Side-chain changes in a minibinder against a RimI-like enzyme

The target is a ribosomal protein S18 acetylase RimI-like enzyme from Actinomycetes.

Target sequence: MRQLTIAFHVRELRAADLPGCGWSGSASHLRNVAWQLERSEVEYLAACPPSDVPLAKGGIDYAVTPGAGTLFQLAVHPAVQSCGIGGLLVATAEQRIRARGLSAAELAVEEDNPRAHALYERLGYVAYGRKPDAWDEDGVRYETMCTLMRKPLS

Starting binder sequence: SPFWVEIFLEKNPKTGRYSLWLRYARSPEEAAQVNPDDEGLDEDEDMAHMIQRLKDVLADPEASEADKAKVREVLRLLFGVN

Folding the sequences together gives this model.
């Protein structure tokens, strides 16, 4: 058996990374991410192995709730899921929120995603509300309900 | 602080199949811990040697295409090797 230990690092996601991020969503999703990178209210993070190719990504939106950063669009490449990289992104995002002098992190998770909900509870997030969400796609109305979660950052 | 992932590569001597897996590690010391059930093998590699071991799988005529595909994915994703 041969083994190697490697480090992942977290950095800002760059527009040049997006062609390699097809694993994270559709072309429409990636166009939205490109737009998010243009916003001064958003920090968008990438977790990278030695290749410096993003294998996880997620954003922080500072314009959603006064005094908080809102985590959104968190995704981990399937090949490195279950290695704790999602937790690394969340921890890094929380550090960025604290560095801005803010005292809370927030997110929304769909009610039909109990695995993600359980993860955020383990990370110290607590449910505080619900929010409906809806969209139209190809003439069909899609509706969901999200749990709003918050973590105090001291 | 860095986030550590272990990469393991092993050839099953009975089947010729390659096992390649990734595991979370809290530190290089924890990641280097040896499984006591593994005989004479738990060698730490450097990055260049691990890349060469993965390339050796691609050159092995007895390796399955499924094993080679996984190795190519790891080479590309983790190390940027095509």
């Amino acid at each position: 058996m041969r083994q190697l230990t490697i480090a992942f690092h977290v950095r800002e996601l760059r527009a040049a990374d997006l062609p390699g991020c097809g694993w994270s969503g559709s072309a429409s999703h990636l166009r939205n991410v490109a737009w998010q990178l243009e916003r001064s209210e958003v920090e968008y993070l990438a977790a990278c192995p030695p290749s410096d190719v993003p294998l996880a990504k997620g954003g922080i939106d500072y314009a959603v709730t006064p005094g908080a950063g809102t985590l959104f669009q968190l995704a981990v490449h399937p090949a490195v899921q279950s290695c704790g990289i999602g937790g690394l992104l969340v921890a890094t995002a929380e550090q960025r929120i604290r560095a801005r002098g803010l005292s809370a992190a927030e997110l929304a998770v769909e009610e039909d995603n109990p695995r993600a909900h359980a993860l955020y509870e383990r990370l110290g997030y607590v449910a505080y509300g619900r929010k409906p969400d809806a969209w139209d796609e190809d003439g069909v109305r899609y509706e969901t309900m999200c749990t709003l979660m918050r973590k105090p950052l001291s | 602080s860095p986030f550590w992932v272990e990469i393991f590569l092993e050839k099953n001597p009975k089947t010729g199949r390659y096992s390649l897996w990734l595991r979370y590690a809290r530190s290089p010391e924890e990641a280097a811990q040896v499984n006591p059930d593994d005989e004479g093998l738990d060698e730490d590699e450097d990055m260049a040697h691990m890349i060469q071991r993965l390339k050796d799988v691609l050159a092995d005529p007895e390796a399955s295409e499924a094993d080679k595909a996984k190795v190519r994915e790891v080479l590309r994703l983790l190390f940027g090797v095509n």

Every structure and binding outcome here comes from computation rather than experiment.

The first trial applies Glu43Lys + Leu77Tyr to the starting binder, and the predicted binding call is a loss. The changes reverse a charge in helix 2 and add an aromatic ring in helix 3. Neither design can be placed reliably on the target, so contacts cannot explain the result. The start remains the parent, the best design so far, on which each trial builds.

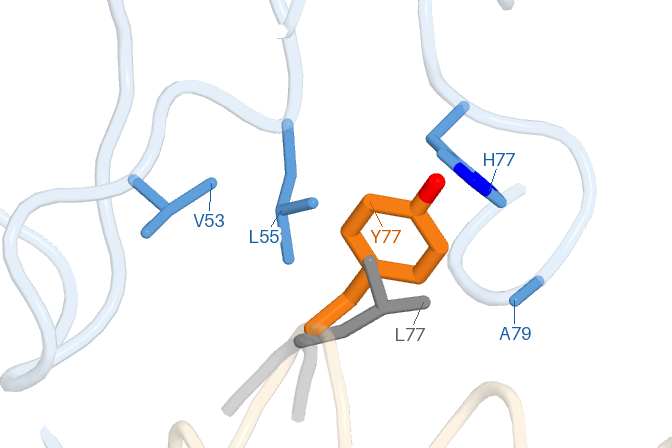
Leu77Tyr is shown with target Val53, Leu55, His77 and Ala79, with the old side chain gray, the new one orange and target residues blue. Dashes in these pictures mark polar contacts in a single prediction; only those that persist from model to model count as bonds in the text.

For the Leu77Phe + Gly80Gln variant, the predicted strength of binding shrinks. Binder position 77 again receives a ring, and a nearby loop loses a flexible glycine. The binding geometry is still too uncertain to supply a reason.

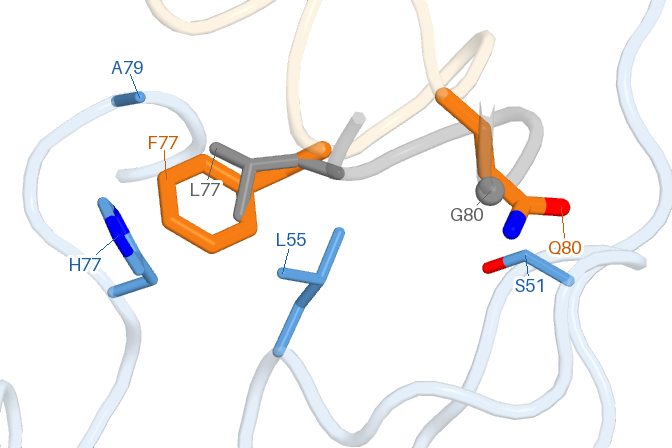
Leu77Phe and Gly80Gln are shown with target Ser51, Leu55, His77 and Ala79.

What Leu9Val + Gly80Gln does to modelled binding is weaken it. Valine generally suits a strand such as the binder's strand 1, but the pair yields no dependable placement.

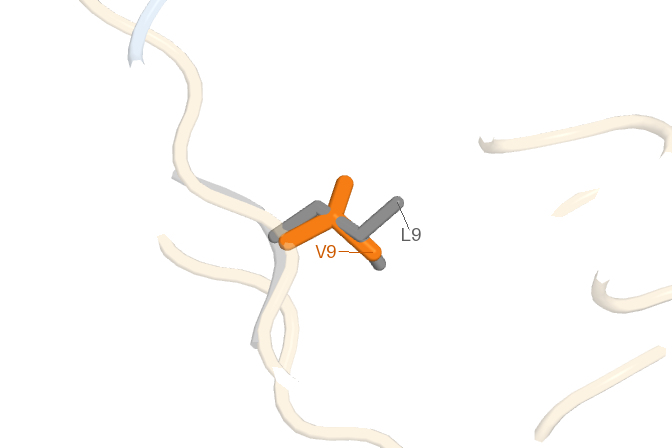
Leu9Val is shown with the old binder laid onto the new pose and no target residue close enough to draw.

Introducing Phe8Val + Phe79Val into the binder decreases its expected affinity. Strand 1 and helix 3 each give up a large hydrophobic ring, though what those rings touch is unresolved.

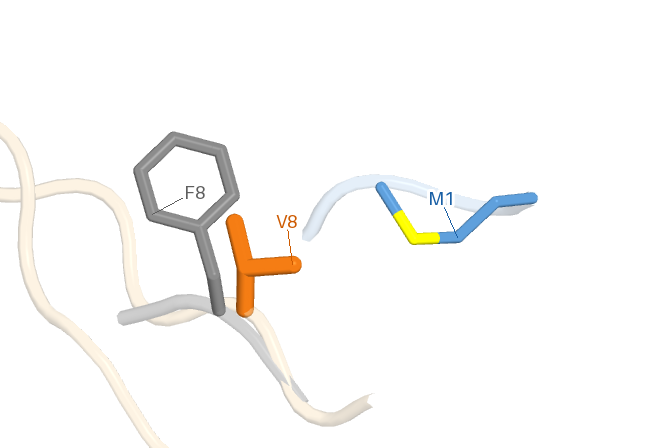
Phe8Val is shown with target Met1, the old binder laid onto the new pose.

Once Trp4Leu + Tyr24Lys is introduced, the predicted interaction strengthens greatly, and a well-defined complex appears. Binder Leu4, in strand 1, rests against target Thr5 and Ala7, while Lys24, in strand 2, grazes target Cys83. Removing bulky rings may let the binder settle against the target's strand, although neither change is tested alone. This variant becomes the parent.

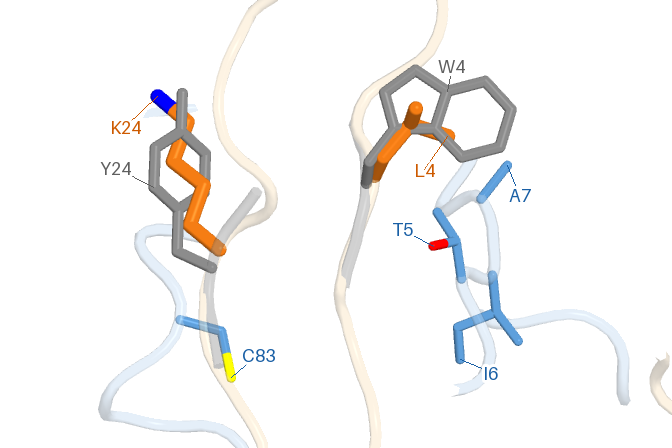
Trp4Leu and Tyr24Lys are shown with target Thr5, Ile6, Ala7 and Cys83.

The computed binding call for Phe8Pro + Asp42His is a large loss. Binder Phe8 lies against target Met1 and Gln3, whereas proline only brushes Met1. Loop position 42 loses its faint contact with the same two residues, and the binder shifts. Proline lacks both the aromatic surface and a backbone NH, so it plausibly disturbs packing and strand structure together.

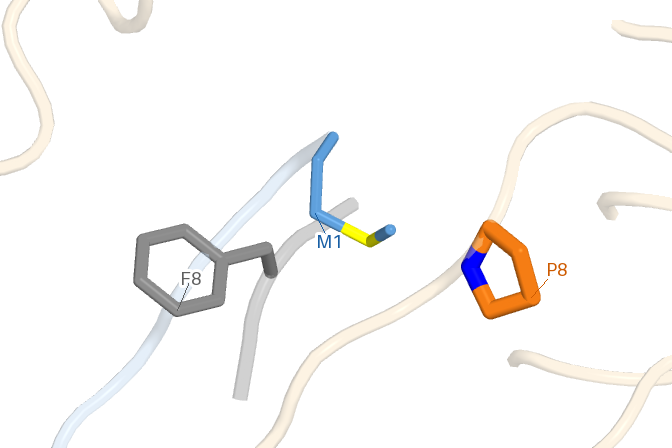
Phe8Pro is shown with target Met1, the old binder laid onto the new pose.

For the Glu6Asn + Leu77Val variant, predicted binding strength falls. Binder position 6 trades packing against target Gln3 for a hydrogen bond to Thr5. Binder Val77 still meets target Leu55 and His77, but the backbone hydrogen bond to Ser51 is gone. Elsewhere, gains at target Arg2, including a salt bridge, apparently fail to offset lost backbone bonds to Met1 and Gln3.

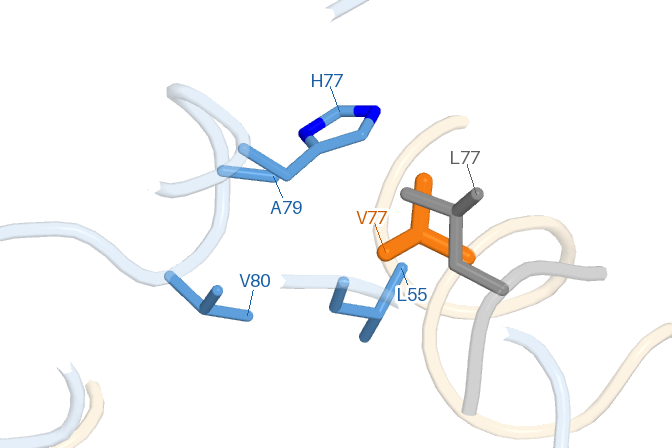
Leu77Val is shown with target Leu55, His77, Ala79 and Val80.

The modelled effect of Val5Met + Glu45Trp is to weaken binding. Binder Met5 keeps valine's contacts with target Ile6, Phe8 and Cys83 and also reaches Val80 and Ile85. Trp45, in the binder's helix 2, adds packing against target Arg2. These contacts do not explain the loss, and touching more residues need not mean fitting better.

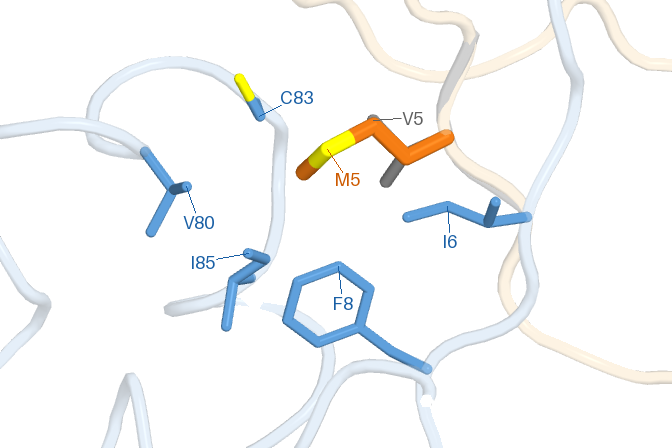
Val5Met is shown with target Ile6, Phe8, Val80, Cys83 and Ile85.

Introducing Val5Phe + Phe8Ser + Glu43Tyr + Met47His sharply decreases predicted affinity. Binder Phe5 and Tyr43 find new contacts, but Ser8 loses hold of the target, His47 loses methionine's contact with target Leu4, and helix 2 gives up backbone bonds to target Met1 and Gln3. The binder moves, perhaps because strand 1 gains bulk at one point and loses support at another.

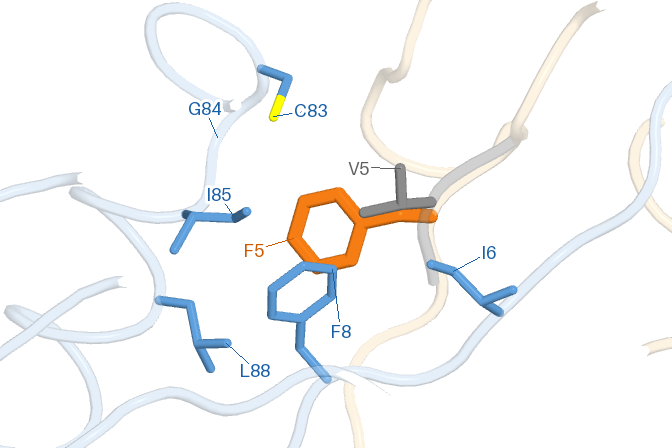
Val5Phe is shown with target Ile6, Phe8, Cys83, Gly84, Ile85 and Leu88.

Once Leu22Gln + Leu78Ile is introduced, the computed interaction persists about unaltered. Binder Gln22 only skims target Ala79 and Cys83, where leucine sat against Cys83. Binder Ile78 keeps target Pro49 and the backbone bond with Ser51, though both it and binder Phe79 lose target Ile6. These losses seem tolerable, or are offset by a new hydrogen bond from binder Glu6 to target Gln3. The parent is retained.

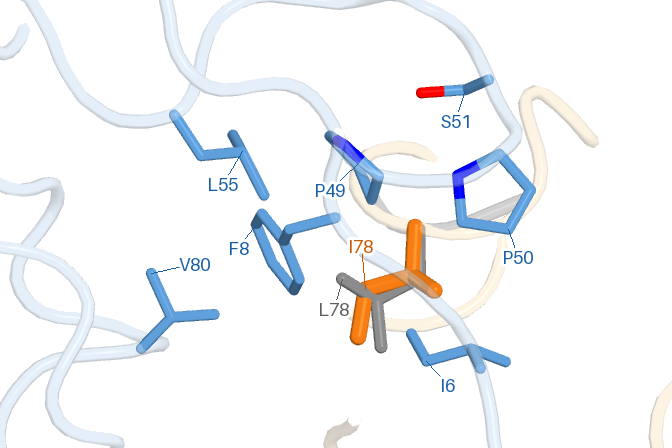
Leu78Ile is shown with target residues including Ile6, Pro49, Pro50 and Ser51.

The predicted binding call for Leu4Val + Phe8Asp + Glu45Arg + Phe79Arg is a large loss, and no reliable complex remains. In the parent, binder Phe8 covers target Met1 and Gln3, and binder Phe79 covers target Leu4 and Ile6. Putting charges against this mostly nonpolar surface is a likely cost, though the four changes cannot be separated.

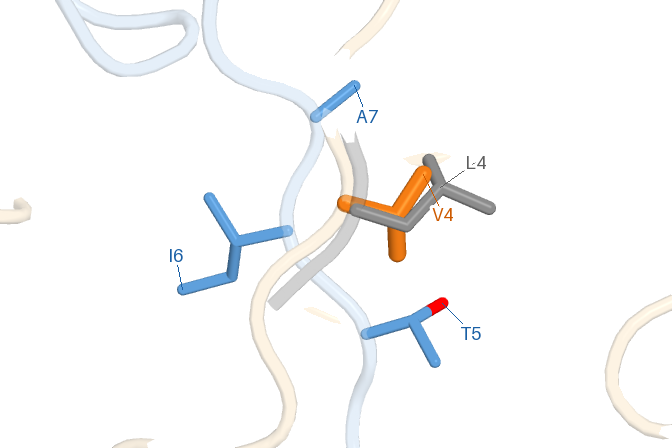
Leu4Val is shown with target Thr5, Ile6 and Ala7.

For the Val5Leu + Ile7Leu + Leu22Ile + Met47Gly variant, the expected strength of binding shrinks. The three conservative changes keep their contacts. Binder Met47, however, nestles against target Leu4 and Pro50, while glycine hardly reaches Leu4. Glycine also tends to destabilize helices, which makes this change in helix 2 the likeliest cause.

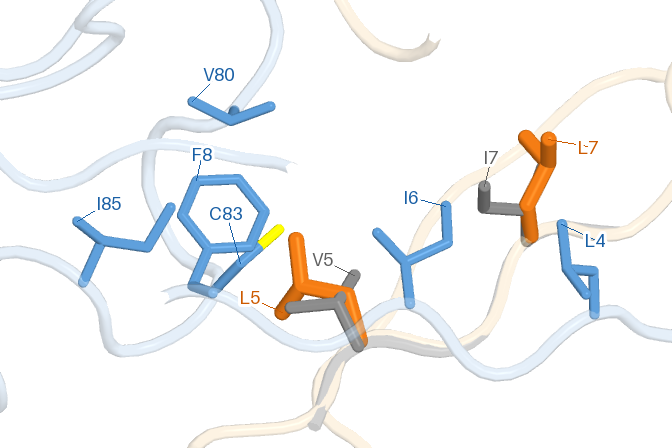
Val5Leu and Ile7Leu are shown with target Leu4, Ile6, Phe8, Val80, Cys83 and Ile85.

What Glu6Arg + Ile7Leu does to predicted binding is strengthen it. Binder Arg6 is long enough to keep the packing against target Gln3 while hydrogen bonding to Thr5, and binder Leu7 retains the backbone bond with target Leu4. Binder Leu9 gains a backbone bond with target Arg2, and binder Asp44 engages target Leu4 and Thr5, although its neighbour Glu43 loses its backbone bonds to the target. The losing Asn6 variant also bonded to Thr5 and Arg2, so those bonds alone are unlikely to explain the gain. Both changes pass into the new parent.

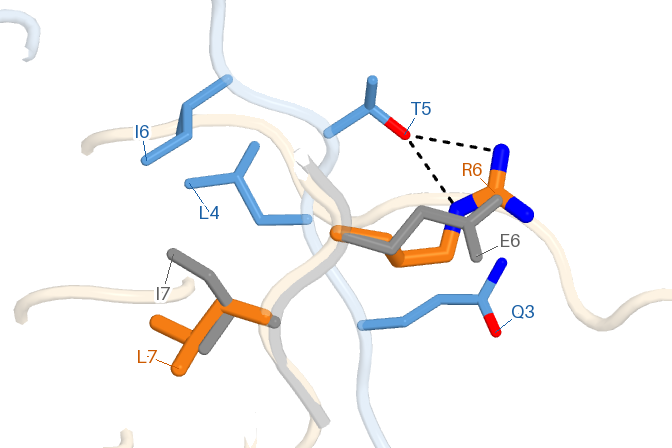
Glu6Arg and Ile7Leu are shown with target Gln3, Leu4, Thr5 and Ile6.

Introducing Leu4Trp + Leu77Ile decreases the modelled affinity. Binder Trp4 adds contact with target Ile6, but binder Ile77 no longer reaches target His77, and binder Asp44 lets go of target Leu4 and Thr5. Together with earlier trials, this suggests that leucine's shape suits both changed positions.

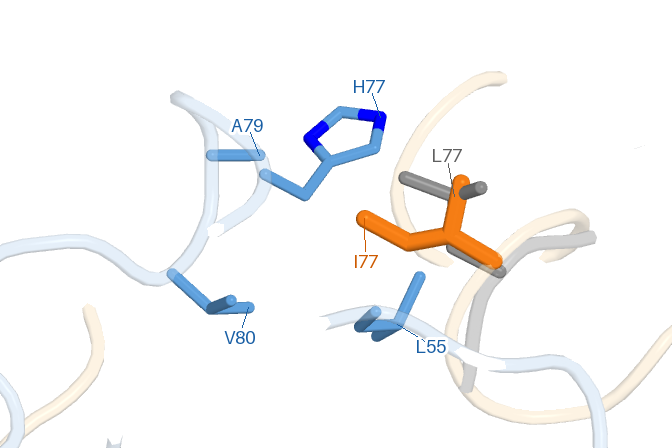
Leu77Ile is shown with target Leu55, His77, Ala79 and Val80.

Once Leu22Thr + Met50Gln is introduced, the predicted interaction weakens greatly, and the binder's placement becomes uncertain. In the parent, Leu22 touches target Val80, and Met50, in helix 2, lies across target Arg2, Gln3 and Leu4. Both replacements are polar. Since position 22 accepted glutamine earlier, suspicion falls more on position 50, though threonine may carry its own cost.

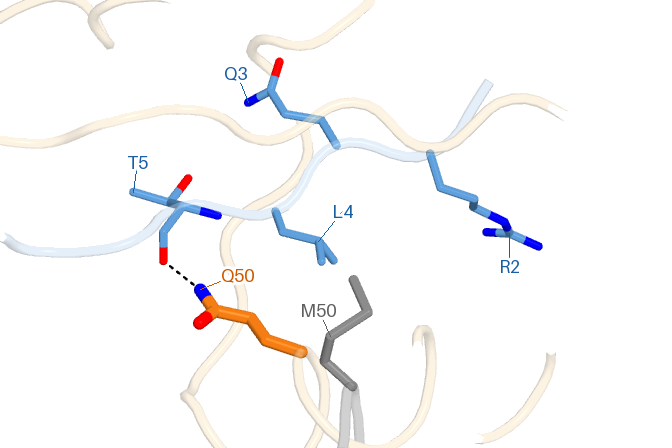
Met50Gln is shown with target Arg2, Gln3, Leu4 and Thr5.

The computed binding call for Lys24Arg + Ala32Glu + Asp46Arg + Met50Phe is a gain. Binder Phe50 covers the same target residues as methionine, possibly more snugly with its broad, rigid ring. Binder Arg24 stays against target Cys83, Arg46 remains at the fringe of target Leu4, and Glu32 makes no lasting contact. Binder Arg6 moves its hydrogen bond to target Gln3, while the backbone of binder Ala31 bonds to target Thr5. No single change can be credited, and all four are kept.

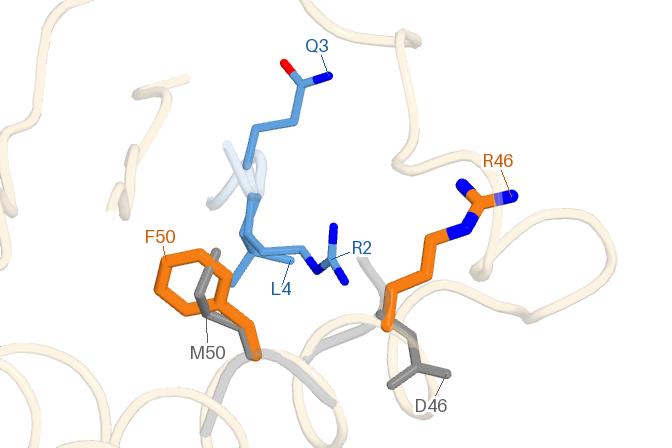
Met50Phe and Asp46Arg are shown with target Arg2, Gln3 and Leu4.

This variant is the best of the series and is predicted to bind far better than the start, from which it differs by Trp4Leu + Glu6Arg + Ile7Leu + Tyr24Arg + Ala32Glu + Asp46Arg + Met50Phe.

Final binder sequence: SPFLVRLFLEKNPKTGRYSLWLRRARSPEEAEQVNPDDEGLDEDERMAHFIQRLKDVLADPEASEADKAKVREVLRLLFGVN

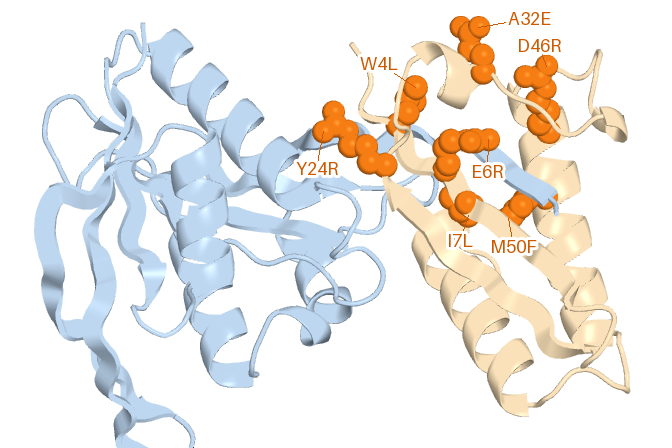
The final complex is shown with the target pale blue, the binder pale orange and side chains that differ from the start as orange spheres.

The predictions favor a binder that pairs its strand with the target's N-terminal strand, with backbone hydrogen bonds from binder positions 3, 5, 7 and 9 to target Phe8, Ile6, Leu4 and Arg2, respectively. Along this strand they favor phenylalanine at 3 against target Ile85 and Leu88, leucine at 4, a compact valine at 5, arginine and leucine together at 6 and 7, and phenylalanine at 8 over target Met1 and Gln3.

Around the strand, the favored support is mostly hydrophobic. Binder Met47, Phe50 and Phe79 gather around target Leu4, while binder Leu77 and Leu78 meet target Leu55, His77 and Pro49 and bond through their backbones to Ser51. Binder Asp37 adds a salt bridge to target Arg2.

Because every trial combines changes, the cautions are inferences. The predictions disfavor tryptophan at binder position 4, larger side chains at 5, loss of the rings at 8 and 79, glycine at 47, a polar residue such as glutamine at 50, and aromatic or beta-branched replacements for Leu77.